Q: The target is an inorganic diphosphatase from Myxococcota, possibly a single domain of it: MSEIPFPAGLPNEPEVLIESPRGSVVKRRADGGVDFISPLPCPYNYGCIPGMDSGDGDPLDVVVLGPRLRRGARVRVPVVGVIGFLDAGCADPKVICSPRPLSRADRVGLAAFFHVYAFFKRGLHRARGRQTGATRYVGWLSGVTDGPA

The starting antibody Fv, with its heavy (H:) and light (L:) chains each numbered sequentially, is: VH: DVQLQESGPSLVKPSQTLSLTCSVTGDSISGLDASWIRKFPGNRLEYMGYVYVDGRAYYNPSLKSRISITRDTSKNQYYLDLNSVTTEDTATYYCANEFPEYWGQGTLVTVSA VL: DIVLTQSPATLSVTPGNSVSLSCRASQSVYESLHWYQQKSHESPRLLIKFANELVSGIPSRFSGSGSGTDFTLSINSVETEDFGMYFCQQSLQEPDTFGGGTKLEIK

Co-folded model of the target and the binder:
Amino acid sequence: MSEIPFPAGLPNEPEVLIESPRGSVVKRRADGGVDFISPLPCPYNYGCIPGMDSGDGDPLDVVVLGPRLRRGARVRVPVVGVIGFLDAGCADPKVICSPRPLSRADRVGLAAFFHVYAFFKRGLHRARGRQTGATRYVGWLSGVTDGPA
Amino acid sequence: DVQLQESGPSLVKPSQTLSLTCSVTGDSISGLDASWIRKFPGNRLEYMGYVYVDGRAYYNPSLKSRISITRDTSKNQYYLDLNSVTTEDTATYYCANEFPEYWGQGTLVTVSA
Amino acid sequence: DIVLTQSPATLSVTPGNSVSLSCRASQSVYESLHWYQQKSHESPRLLIKFANELVSGIPSRFSGSGSGTDFTLSINSVETEDFGMYFCQQSLQEPDTFGGGTKLEIK
């Protein structure tokens, strides 16, 4: 069994709120506040599914592939997979949405991104005095979505 | 409640720089995104650009390199500079929050020799 | 840029009657489409956000529907205070764009 469960009740095309547009160095929370500032621009649109928790009290995180989207945009783009991620020992699955099926290059790019992201988060946790449990990319989760949003 | 108010000249000559200030009350702009929008004669609205919470700006490509949007968080103000204006830049200029839900009152700027 | 086409350009209505205003996007904007009212000598006022969410303080006679490329603002039982310009706006991709507007006027 995966140490990170596939999100229960995940729709095929969830409503995603864009928090950090592609190319942003500012990572935002769903309320619009700044979470952290990255030294490198994020190559993906990053957001959340409002009303679905990741298990750590935060909304379920989403990456949306494609052109840059505006912060605050709401989109419904098909789920093409879920990446398992640990953040300080807590499950933090990352939903991947794309208008097209993932290519092999997309999968490699996402894995590389989340490896770098994990390195970054480890540094951030150390700077904030939070080094409880692993922070790492786990891999793609097995599971299925539950129909329309 | 957040309130925005535009100020600046009402008349600018062609080839000069149009400079406007947006004064914000009711919240700190250090946590806000904002935008500049203009309305031409004939009711056409144009989104000119944004300034994000980190101070970076996005500009409408239609304005090319003529536009600059900046802020001063200590004064709680946003600024718009539009270079090399022509009579086609005559419009009512608005500042607004990022969405926008709150708009300033607007200021008419006429570009005329 | 995403083009928003509003129709009709002008809509004449007798107060008490209901109307629908159309906004069509050149590509899908999902639900990232908003409606504004602007009366003479006033700033725009947000009525509907995200296609169908009524903004707090806006009368319930206003409603929005649609998704993707075709959107409608409906006003049930138009009141005299409702006359003015109505604009749709997309916030899916920068730069944000507005429709050309619909003028709602007394018949």

A: All structures and effects on binding discussed here are computed predictions, not measurements.

Q: Take H:Asp33Thr/L:Phe50Tyr/L:Glu94Val, with target residues left unprefixed. H:Asp33 in CDR-H1 forms salt bridges with Arg28 and Arg71, L:Phe50 in CDR-L2 rests against Arg74, and L:Glu94 in CDR-L3 pairs with Arg68. What happens?

A: Computed binding goes down sharply, and the mutant cannot be placed reliably. Removing two acids that neutralize target arginines is the likely cost.

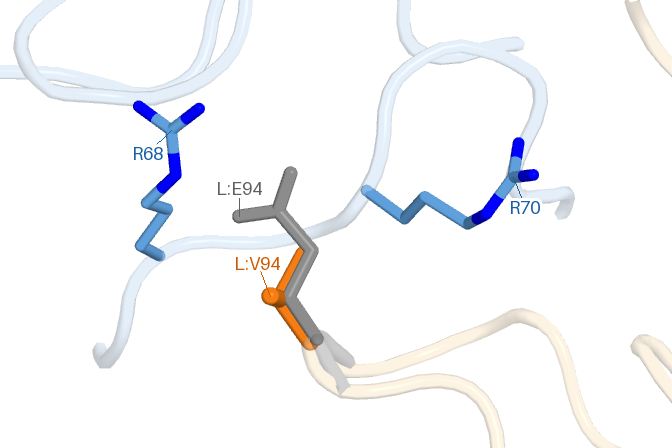
L:Glu94Val laid onto the earlier pose near Arg68 and Arg70, with the old side chain gray, the new one orange and the target blue. Only one of the repeated predictions is pictured each time, with dashes for its possible hydrogen bonds; some don't hold up in repeat predictions, and the text doesn't count them.

Q: What about H:Asp54Leu/L:Tyr30Ser/L:Glu31Lys? H:Asp54 in CDR-H2 touches Val26. In CDR-L1, L:Tyr30 covers Val75, Arg76 and Val77, while L:Glu31 pairs with Arg76 but sits near Glu15.

A: This is predicted to destabilize the complex. The leucine adds contact with Ile37, and the serine keeps Val75 and hydrogen-bonds to the Arg76 backbone. Losing the aromatic cover and the salt bridge probably outweighs that.

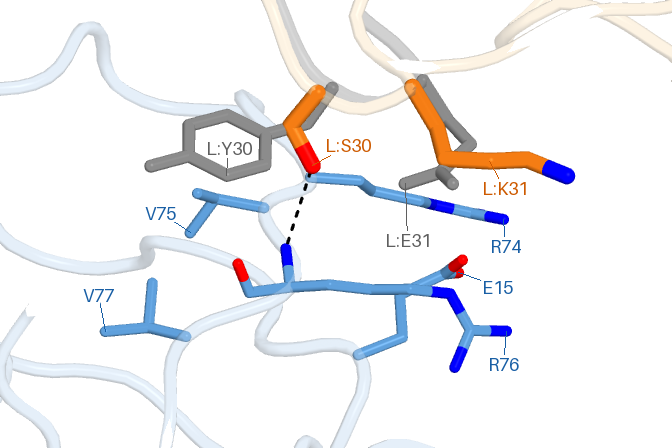
L:Tyr30Ser and L:Glu31Lys with Glu15, Arg74, Val75, Arg76 and Val77.

Q: And H:Tyr52Phe/L:Ser32Pro/L:Phe50Ile? H:Tyr52 in CDR-H2 hydrogen-bonds to Arg68, L:Ser32 in CDR-L1 hydrogen-bonds to the Arg74 backbone, and L:Phe50 lies against Arg74.

A: Computed binding drops steeply, leaving no trustworthy pose. Neither phenylalanine nor proline can make those side-chain hydrogen bonds, which may explain it.

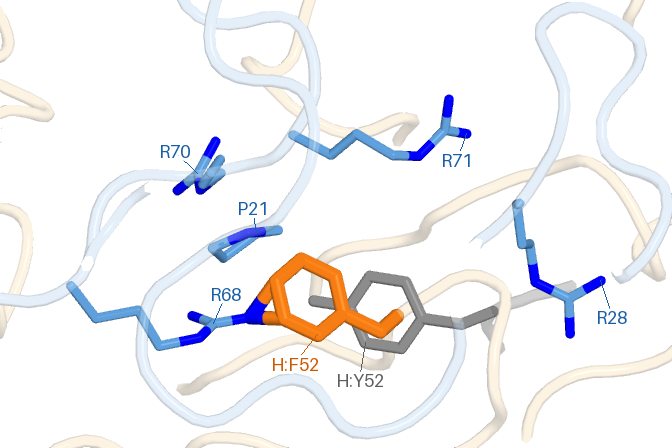
H:Tyr52Phe with Pro21, Arg28, Arg68, Arg70 and Arg71.

Q: How does H:Tyr52Asp/H:Arg56Ser/L:Ser91Ala fare? H:Tyr52 bonds to Arg68, nearby H:Arg56 grazes Gly23 and Val25, and L:Ser91 in CDR-L3 touches Arg70.

A: It is predicted to stabilize the complex and becomes the running best. H:Asp52 pairs with Arg28, H:Ser56 makes no lasting contact, and L:Ala91 still touches Arg70, though H:Glu98 loses a backbone hydrogen bond to that arginine. Adding an acid and removing a positive charge plausibly suits this arginine-rich surface.

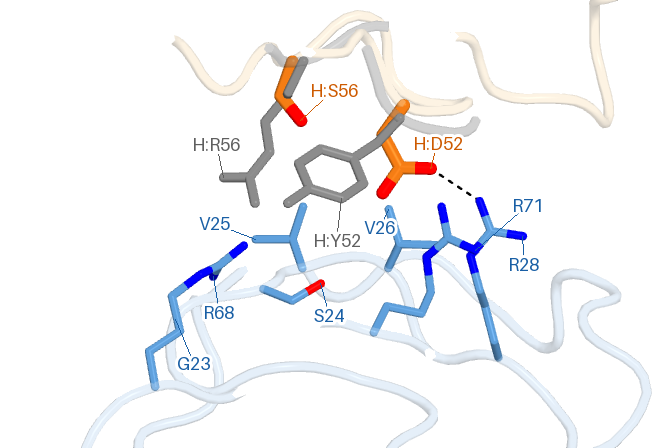
H:Tyr52Asp and H:Arg56Ser with Gly23, Val25, Arg28 and Arg68.

Q: On that background, consider H:Glu98Asp/L:Ser32Glu/L:Phe50Glu. H:Glu98 in CDR-H3 brushes Arg70, L:Ser32 contacts Ala73 and the Arg74 backbone, and L:Phe50 flanks Arg74.

A: The predicted destabilization is large, with no dependable pose. Extra negative charge is apparently not enough: glutamate may fit poorly against backbone, and it lacks phenylalanine's flat face.

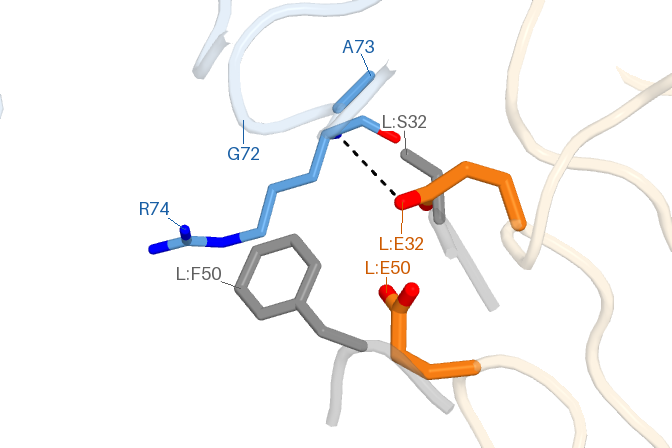
L:Ser32Glu and L:Phe50Glu with Gly72, Ala73 and Arg74.

Q: What does H:Asp52Ser/H:Phe99Pro/L:Glu94Arg do? H:Asp52 pairs with Arg28, H:Phe99 in CDR-H3 grazes Arg70, and L:Glu94 pairs with Arg68 while touching Arg70.

A: Computed binding falls far, and the placement is uncertain. Two salt-bridging acids disappear, and the new arginine would probably repel Arg68 and Arg70.

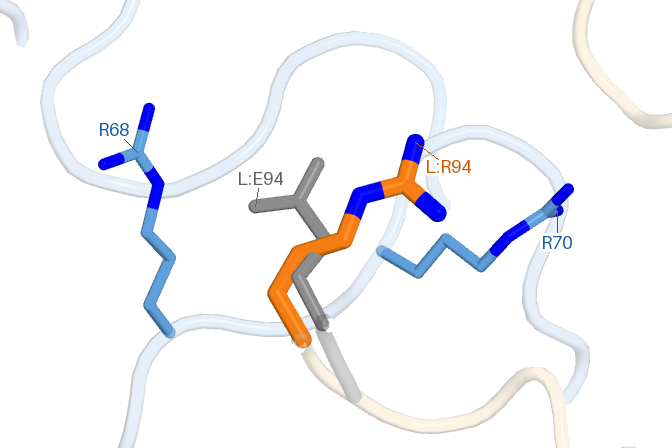
L:Glu94Arg with Arg68 and Arg70.

Q: And L:Glu31Thr/L:Glu94Asp/L:Asp96Asn? These acids pair with Arg76, Arg68 and, from CDR-L3, Arg70, respectively.

A: Computed binding goes down. L:Thr31 hydrogen-bonds to Glu15 and L:Asp94 bridges both Arg68 and Arg70, but L:Asn96 hardly reaches Arg70. Giving up two negative charges seems to cost more than the new contacts return.

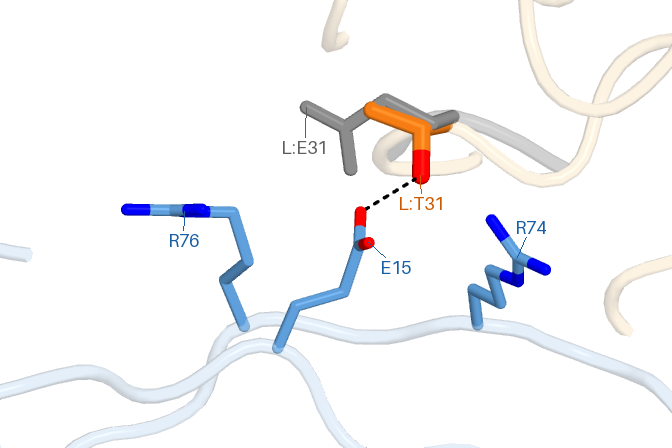
L:Glu31Thr with Glu15, Arg74 and Arg76.

Q: What of H:Leu32Gln/H:Asp54Gly/L:Ser32Asn? H:Leu32 in CDR-H1 has no consistent target contact, H:Asp54 touches Val26, and L:Ser32 meets Ala73 and the Arg74 backbone.

A: Computed binding goes up, making this the running best. L:Asn32 keeps the serine's contacts, H:Gly54 only skims Val26 and Ile37, and H:Gln32 stays off the target. H:Asp52 even loses its Arg28 salt bridge, so the contacts do not explain the gain.

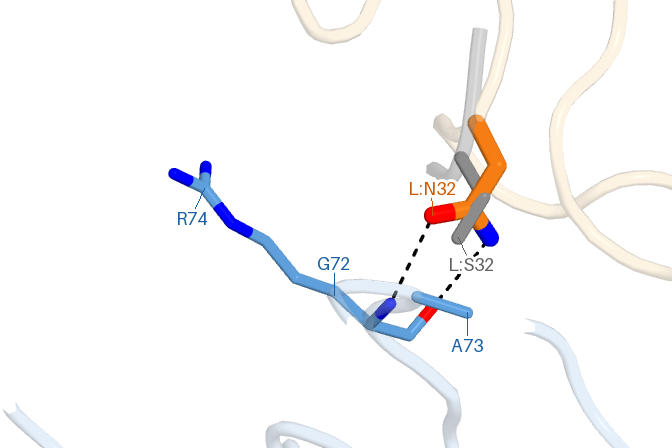
L:Ser32Asn with Gly72, Ala73 and Arg74.

Q: From there, take L:Asn32His/L:Glu94Met/L:Asp96Asn. L:Asn32 bonds to the Arg74 backbone, and the two acids hold Arg68 and Arg70.

A: The mutant is predicted to destabilize the complex severely and has no settled pose. Stripping both acids from CDR-L3 probably leaves those arginines without partners.

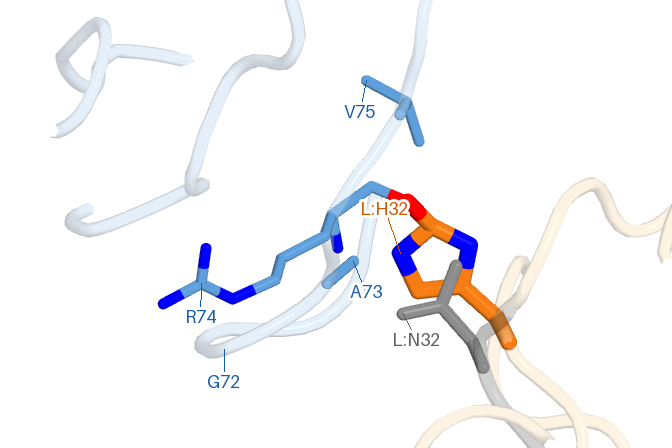
L:Asn32His with Gly72, Ala73, Arg74 and Val75.

Q: How about H:Glu98Tyr/L:Asn32Leu/L:Leu92Phe? H:Glu98 now pairs with Arg71, and L:Asn32 bonds to Arg74. L:Leu92 in CDR-L3 rests on Leu69 and shares a backbone hydrogen bond with Arg70.

A: A large fall in computed binding follows, without a credible pose. The new side chains can replace neither the salt bridge nor the asparagine's hydrogen bond, a likely cause.

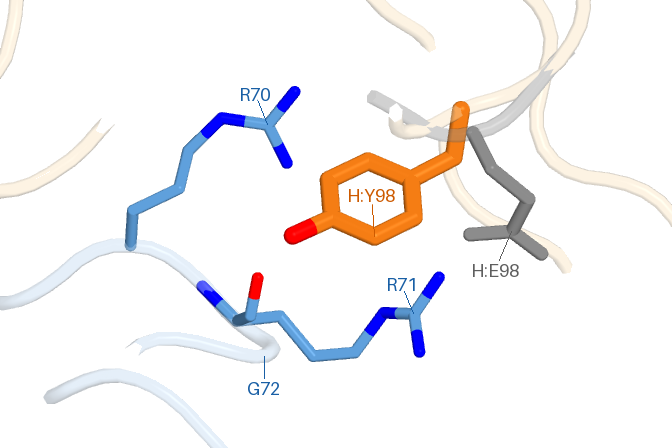
H:Glu98Tyr laid onto the earlier pose near Arg70, Arg71 and Gly72.

Q: And L:Asn32Asp/L:Phe50Arg/L:Leu92Arg? The old residues contact the Arg74 backbone, Arg74 again, and Leu69 and Arg70, respectively.

A: Computed binding plunges, and no reliable arrangement emerges. Two added arginines would face a positive surface, and aspartate lacks asparagine's hydrogen-bond donor. Either could contribute.

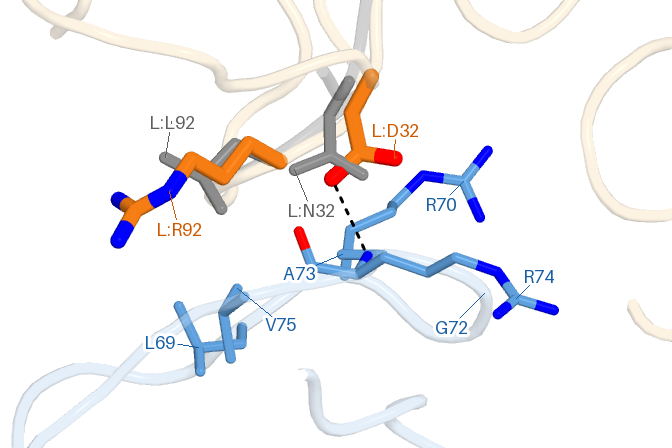
L:Leu92Arg and L:Asn32Asp with Leu69, Arg70, Ala73 and Arg74.

Q: What happens with H:Ala34Trp/H:Pro100Leu/L:Leu92Tyr? H:Ala34 in CDR-H1 and H:Pro100 in CDR-H3 have no regular target contact, while L:Leu92 meets Leu69 and Arg70.

A: This is predicted to stabilize the complex and takes over as the running best. L:Tyr92 keeps the leucine's contacts and extends to Val75. H:Trp34 stays off the target and H:Leu100 grazes Arg70. Elsewhere, H:Glu98 gains Arg28, H:Phe99 gains Arg71 and H:Val53 gains Val34, while H:Asp33 loses Arg71 and H:Tyr47 loses Arg70. Broader hydrophobic contact and resettled heavy-chain loops may both help.

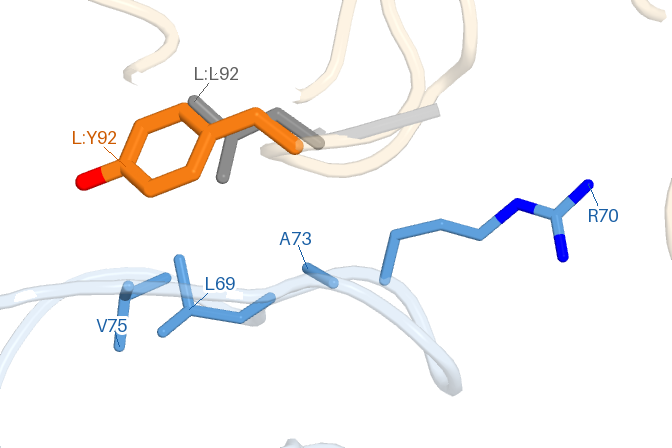
L:Leu92Tyr with Leu69, Arg70, Ala73 and Val75.

Q: Building on that, consider H:Asp52Asn/H:Tyr58Pro/L:Asn32Tyr. H:Asp52 skims Val26, H:Tyr58 in CDR-H2 lies against Arg68, and L:Asn32 meets Ala73 and Arg74.

A: Computed binding goes down heavily, with the pose left unresolved. Proline may distort CDR-H2 while uncovering Arg68, and tyrosine may crowd the target backbone.

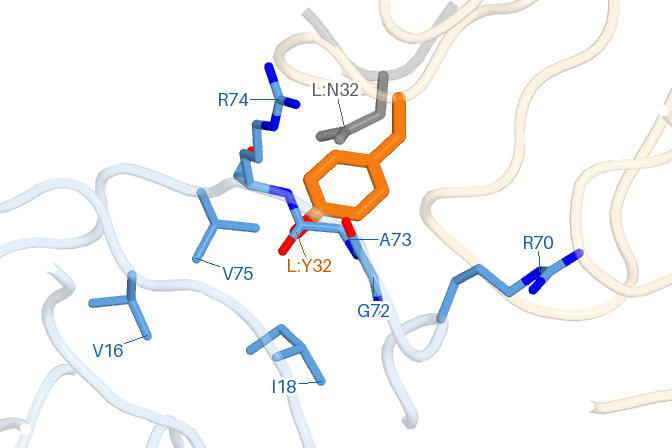
L:Asn32Tyr laid onto the earlier pose near Gly72, Ala73, Arg74 and Val75.

Q: What about H:Gly54Ile/L:Asn32Gly/L:Phe50Leu? H:Gly54 brushes Val26, and both light-chain residues contact Arg74.

A: The mutations are predicted to destabilize the complex. H:Ile54 nestles against Val26 and Ile37, but L:Gly32 and L:Leu50 lose steady contact, and L:Glu53 in CDR-L2 loses its Arg74 salt bridge. Releasing Arg74 probably outweighs the added packing.

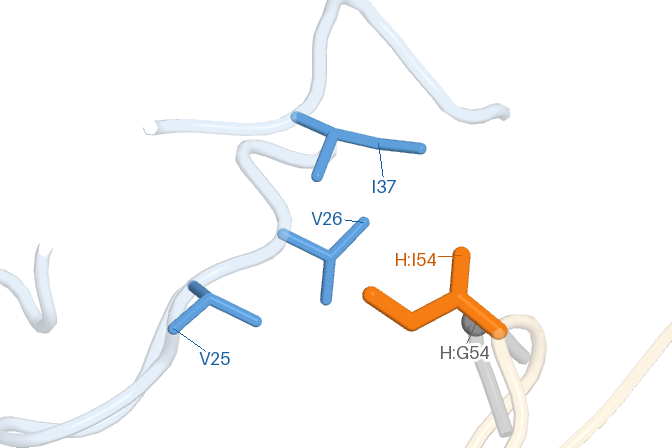
H:Gly54Ile with Val25, Val26 and Ile37.

Q: And H:Gly54Glu/L:Asn32Asp/L:Gln93Trp? H:Gly54 is near Val26, L:Asn32 bonds to the Arg74 backbone, and L:Gln93 in CDR-L3 touches Pro67.

A: Predicted destabilization is severe, and the binder finds no clear position. The new acids would face hydrophobic side chains and backbone, probably poor surroundings for a charge.

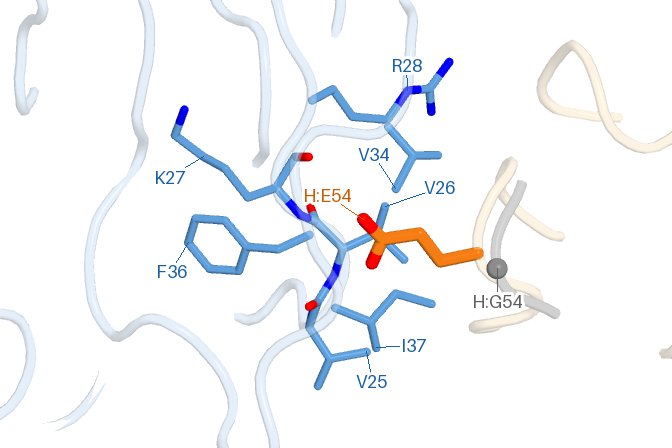
H:Gly54Glu laid onto the earlier pose near Val25, Val26, Val34 and Ile37.

Q: How does H:Phe99Leu/L:Asn32Arg/L:Asp96Thr fare? H:Phe99 covers Arg71 and Gly72, L:Asn32 meets Ala73 and Arg74, and L:Asp96 pairs with Arg70.

A: Computed binding is much lower, with no convincing pose. Losing an acid and adding an arginine likely works against the target's positive charge.

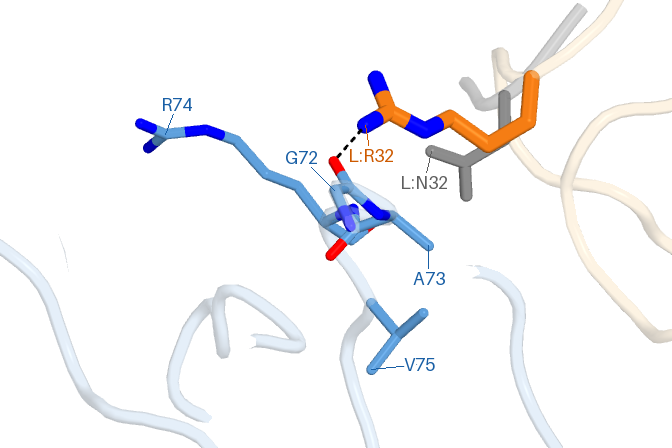
L:Asn32Arg with Gly72, Ala73, Arg74 and Val75.

Q: What does L:Tyr30Lys/L:Ala91Pro/L:Gln93Arg do? L:Tyr30 covers Val75 and Arg76 and bonds to the latter's backbone, L:Ala91 grazes Arg70 and Ala73, and L:Gln93 touches Pro67.

A: Computed binding goes down. Proline and arginine keep their predecessors' contacts, but L:Lys30 only brushes Arg74 and Arg76. L:Glu94 also loses a backbone hydrogen bond with Arg68, and H:Phe99 slips off Arg71. The missing ring and added positive charge are plausible causes.

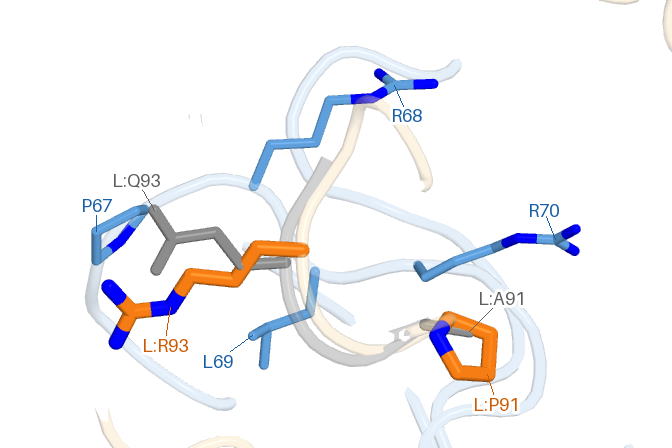
L:Gln93Arg and L:Ala91Pro with Pro67, Arg68, Leu69 and Arg70.

Q: Which design is best overall?

A: The one combining H:Leu32Gln/H:Ala34Trp/H:Tyr52Asp/H:Asp54Gly/H:Arg56Ser/H:Pro100Leu with L:Ser32Asn/L:Ser91Ala/L:Leu92Tyr. Its computed binding is far above the start, and its interface is confidently modelled. The sequence is: VH: DVQLQESGPSLVKPSQTLSLTCSVTGDSISGQDWSWIRKFPGNRLEYMGYVDVGGSAYYNPSLKSRISITRDTSKNQYYLDLNSVTTEDTATYYCANEFLEYWGQGTLVTVSA VL: DIVLTQSPATLSVTPGNSVSLSCRASQSVYENLHWYQQKSHESPRLLIKFANELVSGIPSRFSGSGSGTDFTLSINSVETEDFGMYFCQQAYQEPDTFGGGTKLEIK

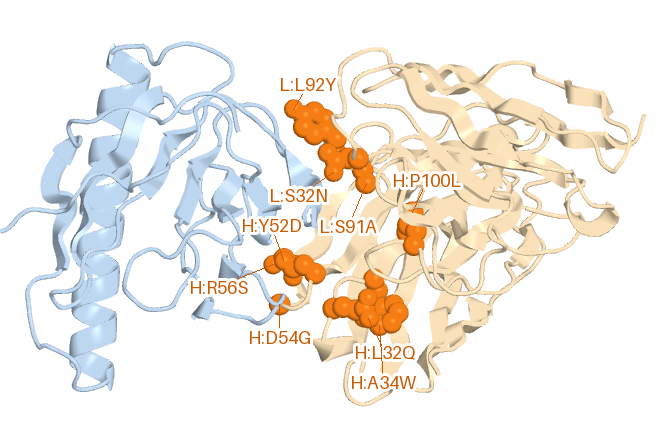
The final complex, with the target pale blue, the binder pale orange and side chains that differ from the start as orange spheres.

Q: What does this target want from a binder?

A: Mutations always came in groups, so individual roles are inferred. The predictions favor acids facing the target's arginines: H:Asp33 at Arg28, H:Glu98 at Arg28 and Arg71, L:Glu94 at Arg68, L:Asp96 at Arg70, L:Glu53 at Arg74 and L:Glu31 at Arg76.

They also favor aromatic rings along those arginines and the hydrophobic residues between them: H:Tyr50 and H:Tyr58 at Arg68, H:Phe99 at Arg71, L:Phe50 at Arg74, L:Tyr30 at Val75 and Arg76, and L:Tyr92 at Leu69 and Val75. Light-chain position 32 appears to need a small, neutral side chain, serine or asparagine, that hydrogen-bonds to the Arg74 backbone.

They disfavor adding lysine or arginine, removing the CDR-L3 acids, and placing charge or bulk at light-chain position 32. Extra hydrophobic contact at heavy-chain position 54 does not make up for light-chain losses in either mutant that gains it.